User: The target is the HTH-type transcriptional repressor NicS.

Target sequence: MSPDRTDTEPTPKRRRNKDLTREDILDVATAEFADKGYSGARVDDIAQRTHTTKRMIYYYFTDKETLYQAVLERSYRLIRELEQTLDISGLEPIAAIRAVAELTFDHHEQHPEFIRMVANENILRGEHIRRSPALTGLGAPAVDLLTHILRQGQDAGLFRTDVDALDIHMLISSYCVFRIANQYTFHALFDRDLTAPDLREHLRTMLGDVVVSFLLTRAD

Starting minibinder sequence: MKKMSEEEKEEFLELIKAVKEKGHPEEEKELMDLVKKHENGEISYEDFLKRFDKVYERALGEGNN

Here is the predicted structure of the unmutated complex.
């Protein structure tokens, strides 16, 4: 049975048009916030680039902070949803943790604007994330996935028992974020491009090796 | 003389609702008064838009002012 159409509920076509406009605003806002940060991005500029008005942006998002939080929320949902599509059900713990590390490596490479926004939000000491219950709830699925894999390896006697899921998340995340966020200063200082195609597979494999080596119990 | 459509009115009322929900009851009242003034023919649609945007920006805009 199709949903009832009322004056307070949009029709299916009108709802799709609103969704497309909202997504266009989010796409442009992502680029503006990634390039200029929260303080530097202007709703006027976002309106011009989306060919709409500030009033329409406020209609969808209320104010600048809510727009910024919506951009972050969409970005975090993307990687959390990607993690959920990872088929680890048939994988041994070592292969499972390597798959998570590689998925994170690939994601951050493909989403440099997200990495820049996270860096900018850290300059602001996370204040906008703290103000959003929706954002603060988006950490749990990543923790749950890693907790499951870690316990599986610990129960099998493969993984050390003195670290938790957040330790592993920090290890994977720090490697993947640094490669993308700091590539420019690293290249300028050391003459090595961390995103060079001929280094990619080496660095991707190295991440998995570091995480697995850290987790494996030491022989008696 | 342009009058706001019913669809436009609902959009402005949603904006006013956001101002109320964000804790700006004085601006909410001002915005509702502007809607009434335009509906009563006291201000043009163009003048209504300018005043509406100014009050909205004072409550929820990105600037310090």

Model: All structures and binding effects discussed here are computed predictions, not measurements.

User: The first candidate is L60→R, in the binder's third helix. L60 only grazes target T62 and D63. What happens?

Model: This mutation is expected to reduce affinity greatly. No reliable binding pose emerges, so the cause is uncertain, but a long, charged side chain may fit poorly here despite the nearby acidic D63.

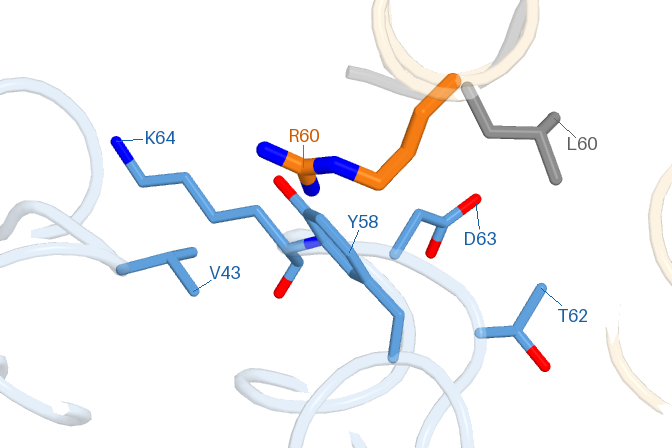
L60→R laid onto the parent's pose, with the old side chain gray, the new one orange, and target V43, Y58, T62, D63 and K64 blue. The close-ups each come from a single predicted structure, whose polar contacts are dashed; some don't hold up in repeat predictions, and the text doesn't count them.

User: What about L49→E with Y56→W? In helix 3, L49 brushes target R55, while Y56 rests against target Y58 and hydrogen-bonds to the T62 backbone.

Model: Together they are expected to reduce affinity. Binder E49 gains a salt bridge to R55, and W56 still touches Y58 but lacks the backbone bond. The pose shifts, and binder L15 and E57 lose contact with Y58. Removing the tyrosine hydroxyl may be responsible, though neither mutation is tested alone.

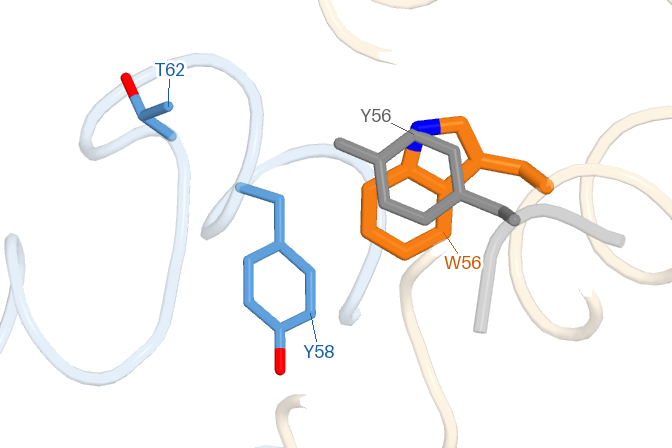
Y56→W beside target Y58 and T62.

User: Binder loop residue E62 contacts target R42, V43 and K64, with a hydrogen bond to the V43 backbone and a salt bridge to K64. How does E62→Y fare?

Model: A large reduction in affinity is expected. The binder cannot be placed with confidence, plausibly because a neutral ring cannot replace a carboxylate among these basic residues.

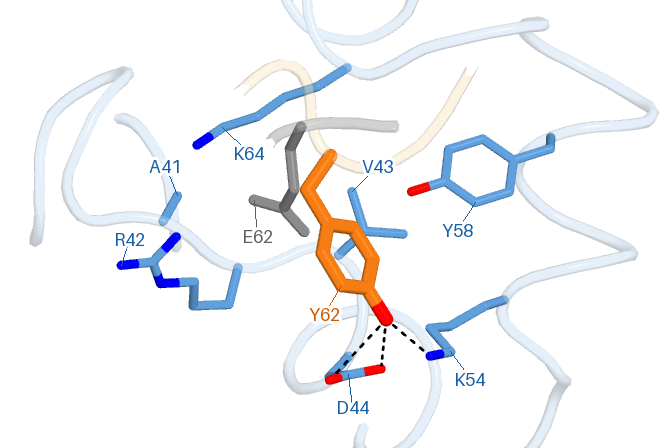
E62→Y with target residues including R42, V43, K54 and K64.

User: And E62→I, replacing that same glutamate?

Model: It is expected to reduce affinity. Again the pose is uncertain, but isoleucine's side chain can supply neither the salt bridge nor the hydrogen bond.

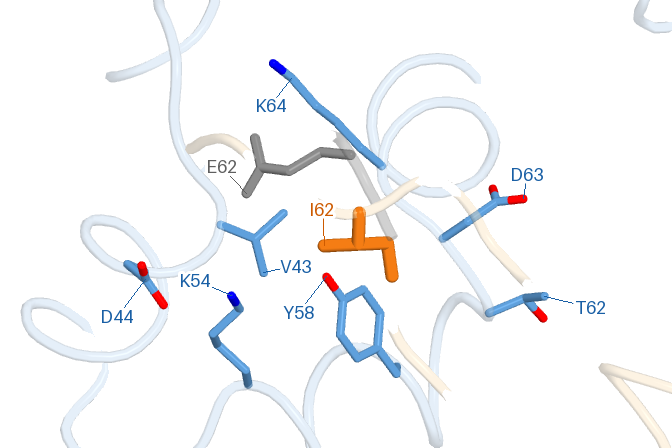
E62→I laid onto the parent's pose, near target V43, D44, K54 and K64.

User: In helix 3, binder D53 forms a salt bridge with target R55. What does D53→W do?

Model: Reduced affinity is expected, with no dependable pose. Trading a small acid for a bulky ring probably costs a useful charge pair.

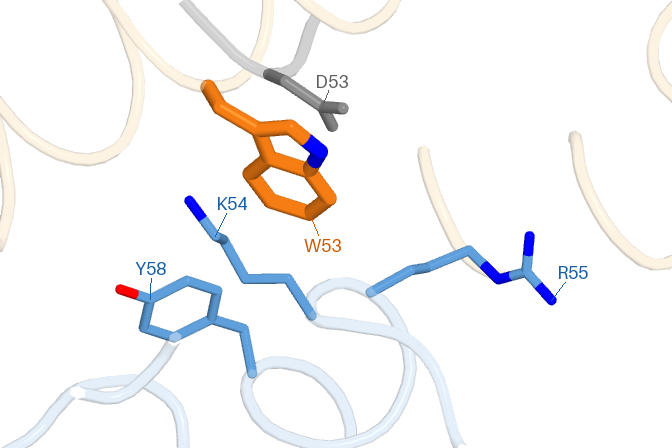
D53→W alongside target K54, R55 and Y58.

User: Consider K22→E with E57→D. K22, in helix 1, touches target T62 and pairs with D63. E57, in helix 3, pairs with target K54 and lies against Y58, hydrogen-bonding to it.

Model: This candidate is expected to reduce affinity sharply, and it yields no trustworthy pose. Binder E22 could repel D63, and the shorter D57 could fall short of its partners, but their effects cannot be separated.

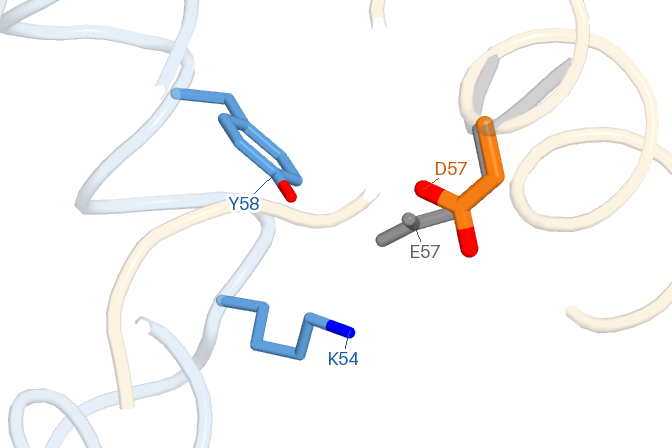
E57→D laid onto the parent's pose, with target K54 and Y58.

User: What about G63→N, at a binder loop position with no lasting target contact?

Model: The mutation is expected to enhance affinity, and it joins the parent sequence. N63 makes no steady contact either, so contacts do not explain the gain. Replacing glycine might restrain the loop carrying binder E62.

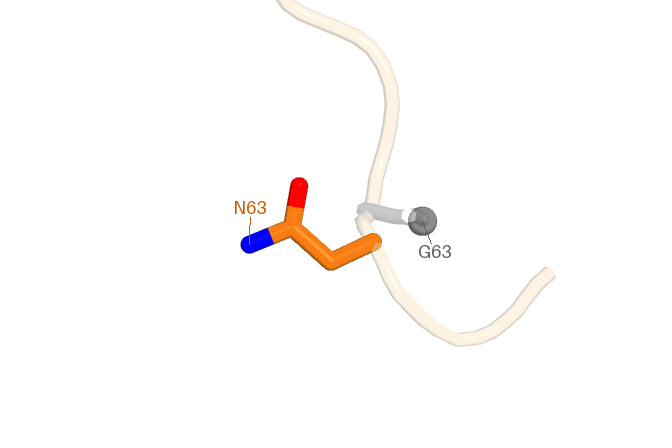
G63→N, with no target residue close enough to show.

User: In this parent, A18 of helix 1 sits against target T62. What follows from A18→N?

Model: Enhanced affinity is expected, so the parent sequence now carries N18 and N63. N18 stays against T62 and hydrogen-bonds to both T62 and the target's Y58 backbone. Binder E62 also gains a salt bridge to target K54. The small amide seems to satisfy polar groups that alanine cannot.

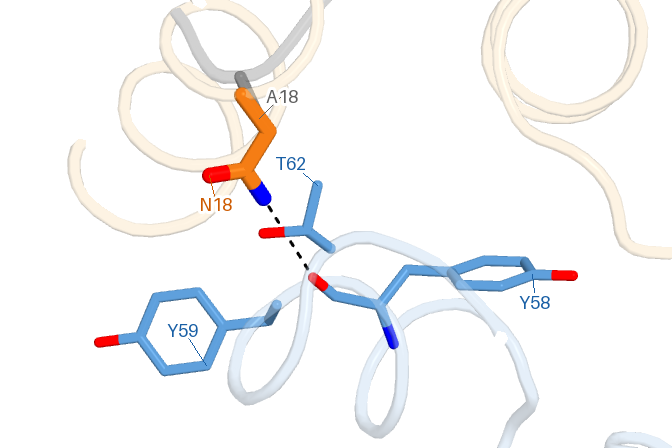
A18→N with target Y58, Y59 and T62.

User: Its neighbor K17 has no stable contact with the target. How does K17→E compare?

Model: It is expected to reduce affinity. E17 makes no steady contact either, yet the bridge between binder E62 and target K54 disappears. Any effect of the charge reversal appears indirect.

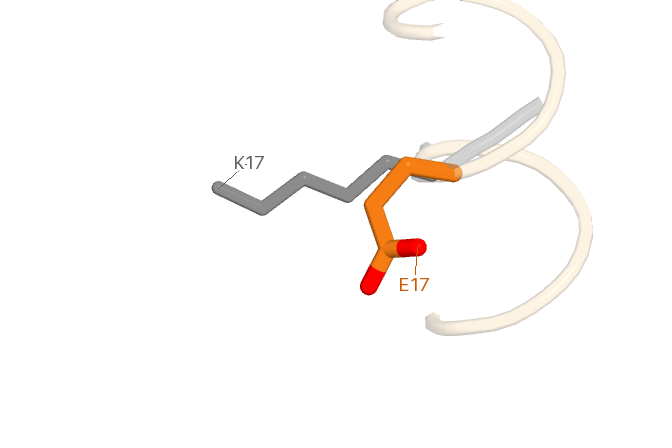
K17→E, with no target residue within drawing range.

User: Binder L60 now lightly touches target Y58, T62 and D63. What about L60→F?

Model: Affinity is expected to fall steeply. The ring presses against T62 and D63, but binder E62 loses its packing with target V43 and its bridge to K54, and binder E11 loses a bridge to target K18. Taken with the arginine result, this suggests that larger side chains here disturb the interface.

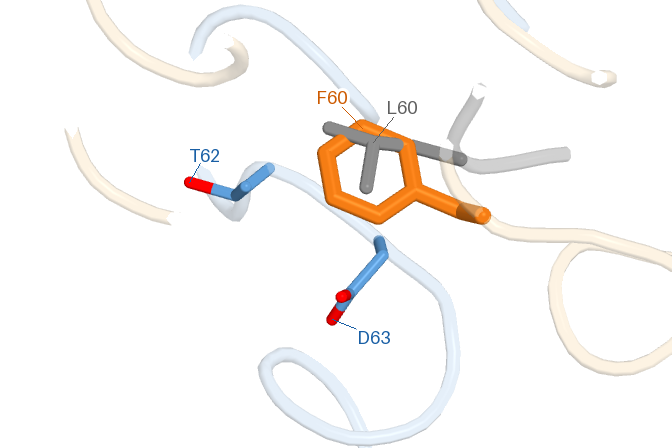
L60→F next to target T62 and D63.

User: And E62→W? In this parent, E62 touches target R42, V43 and K64, bonds to the V43 backbone, pairs with K54 and lies near the like-charged D44.

Model: Tryptophan is expected to reduce affinity. It spreads across target V43, I57, Y58, T62, D63, K64 and L67 and hydrogen-bonds to the T62 backbone. However, the pose shifts, and binder E7 and E11 lose their bridges to target R14 and K18, respectively. As with tyrosine and isoleucine, hydrophobic surface seems a poor substitute for the acid.

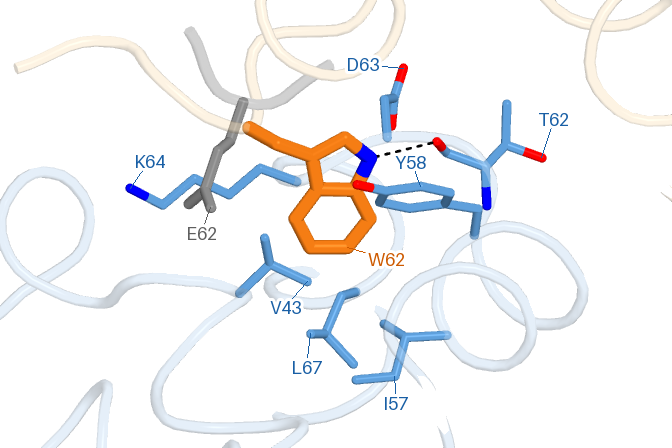
E62→W among target V43, I57, Y58, T62, D63, K64 and L67.

User: What does N40→D do in helix 2, where N40 has no regular target partner?

Model: Expected affinity is essentially unchanged, and the parent sequence stays. D40 finds no partner either. Binder E11 loses its bridge to target K18, suggesting that this pair matters little.

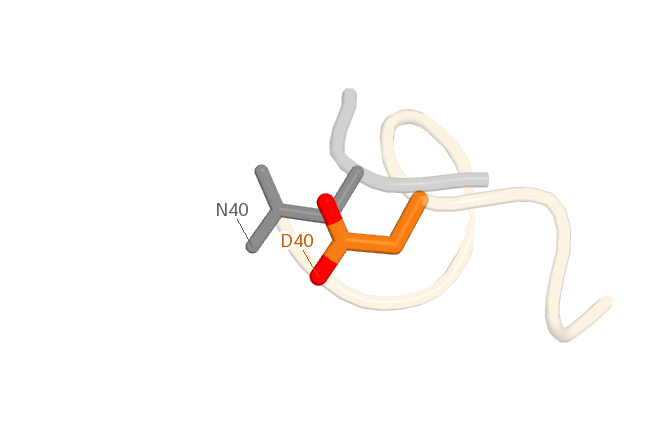
N40→D, with no target residue near enough to draw.

User: How about K2→R in the opening loop with E21→K in helix 1? Neither original residue consistently touches the target.

Model: The pair is expected to leave affinity about the same and is not kept. Neither new side chain engages the target, which probably explains the indifference.

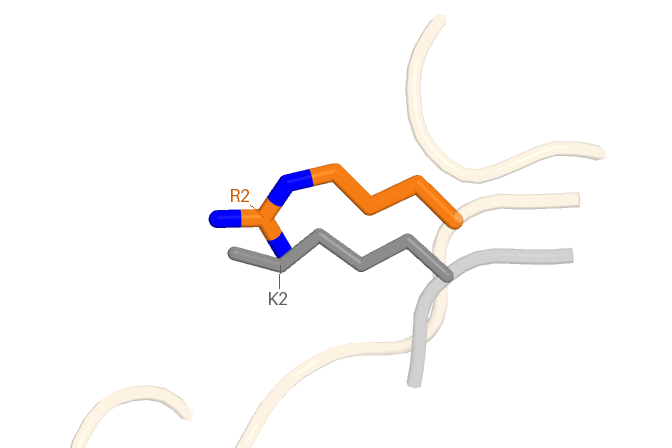
K2→R, with no target residue close enough to appear.

User: What if binder D53, the salt-bridge partner of target R55, takes the mutation D53→L?

Model: That is expected to reduce affinity substantially. L53 lies against target R55 and Y58, and binder E11 now pairs with R55. Meanwhile, binder L15 loses contact with R55, N18 loses its hydrogen bonds, and E57 approaches the like-charged target D44. Alongside the tryptophan result, this suggests that aspartate helps keep the interface aligned.

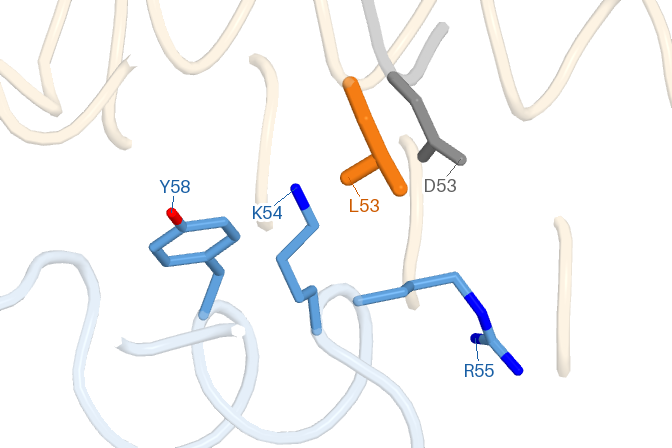
D53→L with target K54, R55 and Y58.

User: What about S5→T with E14→H? Loop residue S5 has no persistent target contact, and E14, in helix 1, leans on target Y59.

Model: This candidate is expected to enhance affinity and becomes the parent sequence. H14 keeps the Y59 contact and adds a hydrogen bond to its backbone, although binder N18 loses its hydrogen bond to target T62. T5 makes no steady contact. Histidine is the likelier contributor, but no candidate isolates it.

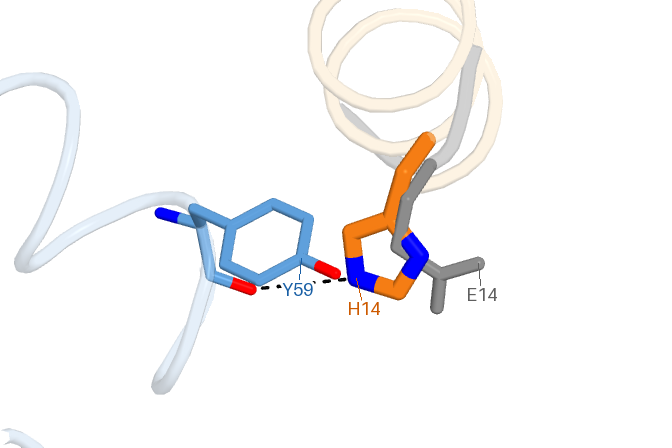
E14→H beside target Y59.

User: Which design is best overall, and what does this target want from a binder?

Model: The best combines S5→T, E14→H, A18→N and G63→N, which together are expected to enhance affinity greatly over the start.

Final sequence: MKKMTEEEKEEFLHLIKNVKEKGHPEEEKELMDLVKKHENGEISYEDFLKRFDKVYERALGENNN

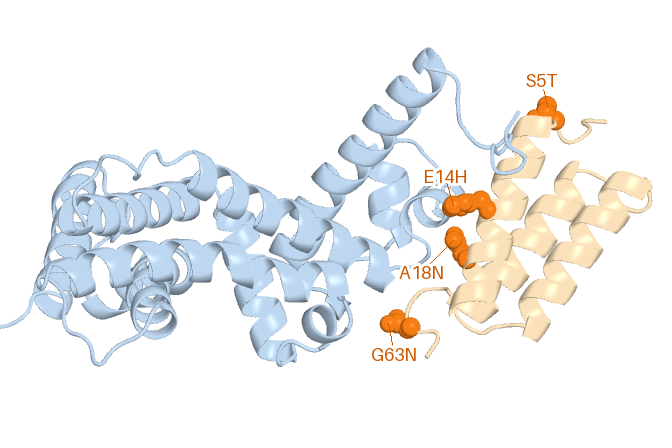
The whole final complex, with the target pale blue, the binder pale orange, and side chains that differ from the start as orange spheres.

The predictions favor packing around target R55, Y58 and Y59, supplied by the binder's hydrophobic F12 and L15 and aromatic Y56, with E11 also against Y59. They also favor side chains that hydrogen-bond to the target backbone: binder H14 to Y59, N18 to Y58, and Y56 to T62.

Complementary charges surround this center. Binder E7 pairs with target R14, K22 with target D63, D53 with target R55, E57 with target K54, and E62 with target R42, K54 and K64. Asparagine is preferred to glycine at binder position 63, for reasons the contacts leave open.

The predictions disfavor hydrophobic or aromatic replacements for binder D53 and E62, larger residues at L60, and charge reversal at K17. Y56→W, K22→E and E57→D are suspect, though each appears only in combination. On this surface, extra packing is not expected to repay the loss of well-placed salt bridges and hydrogen bonds.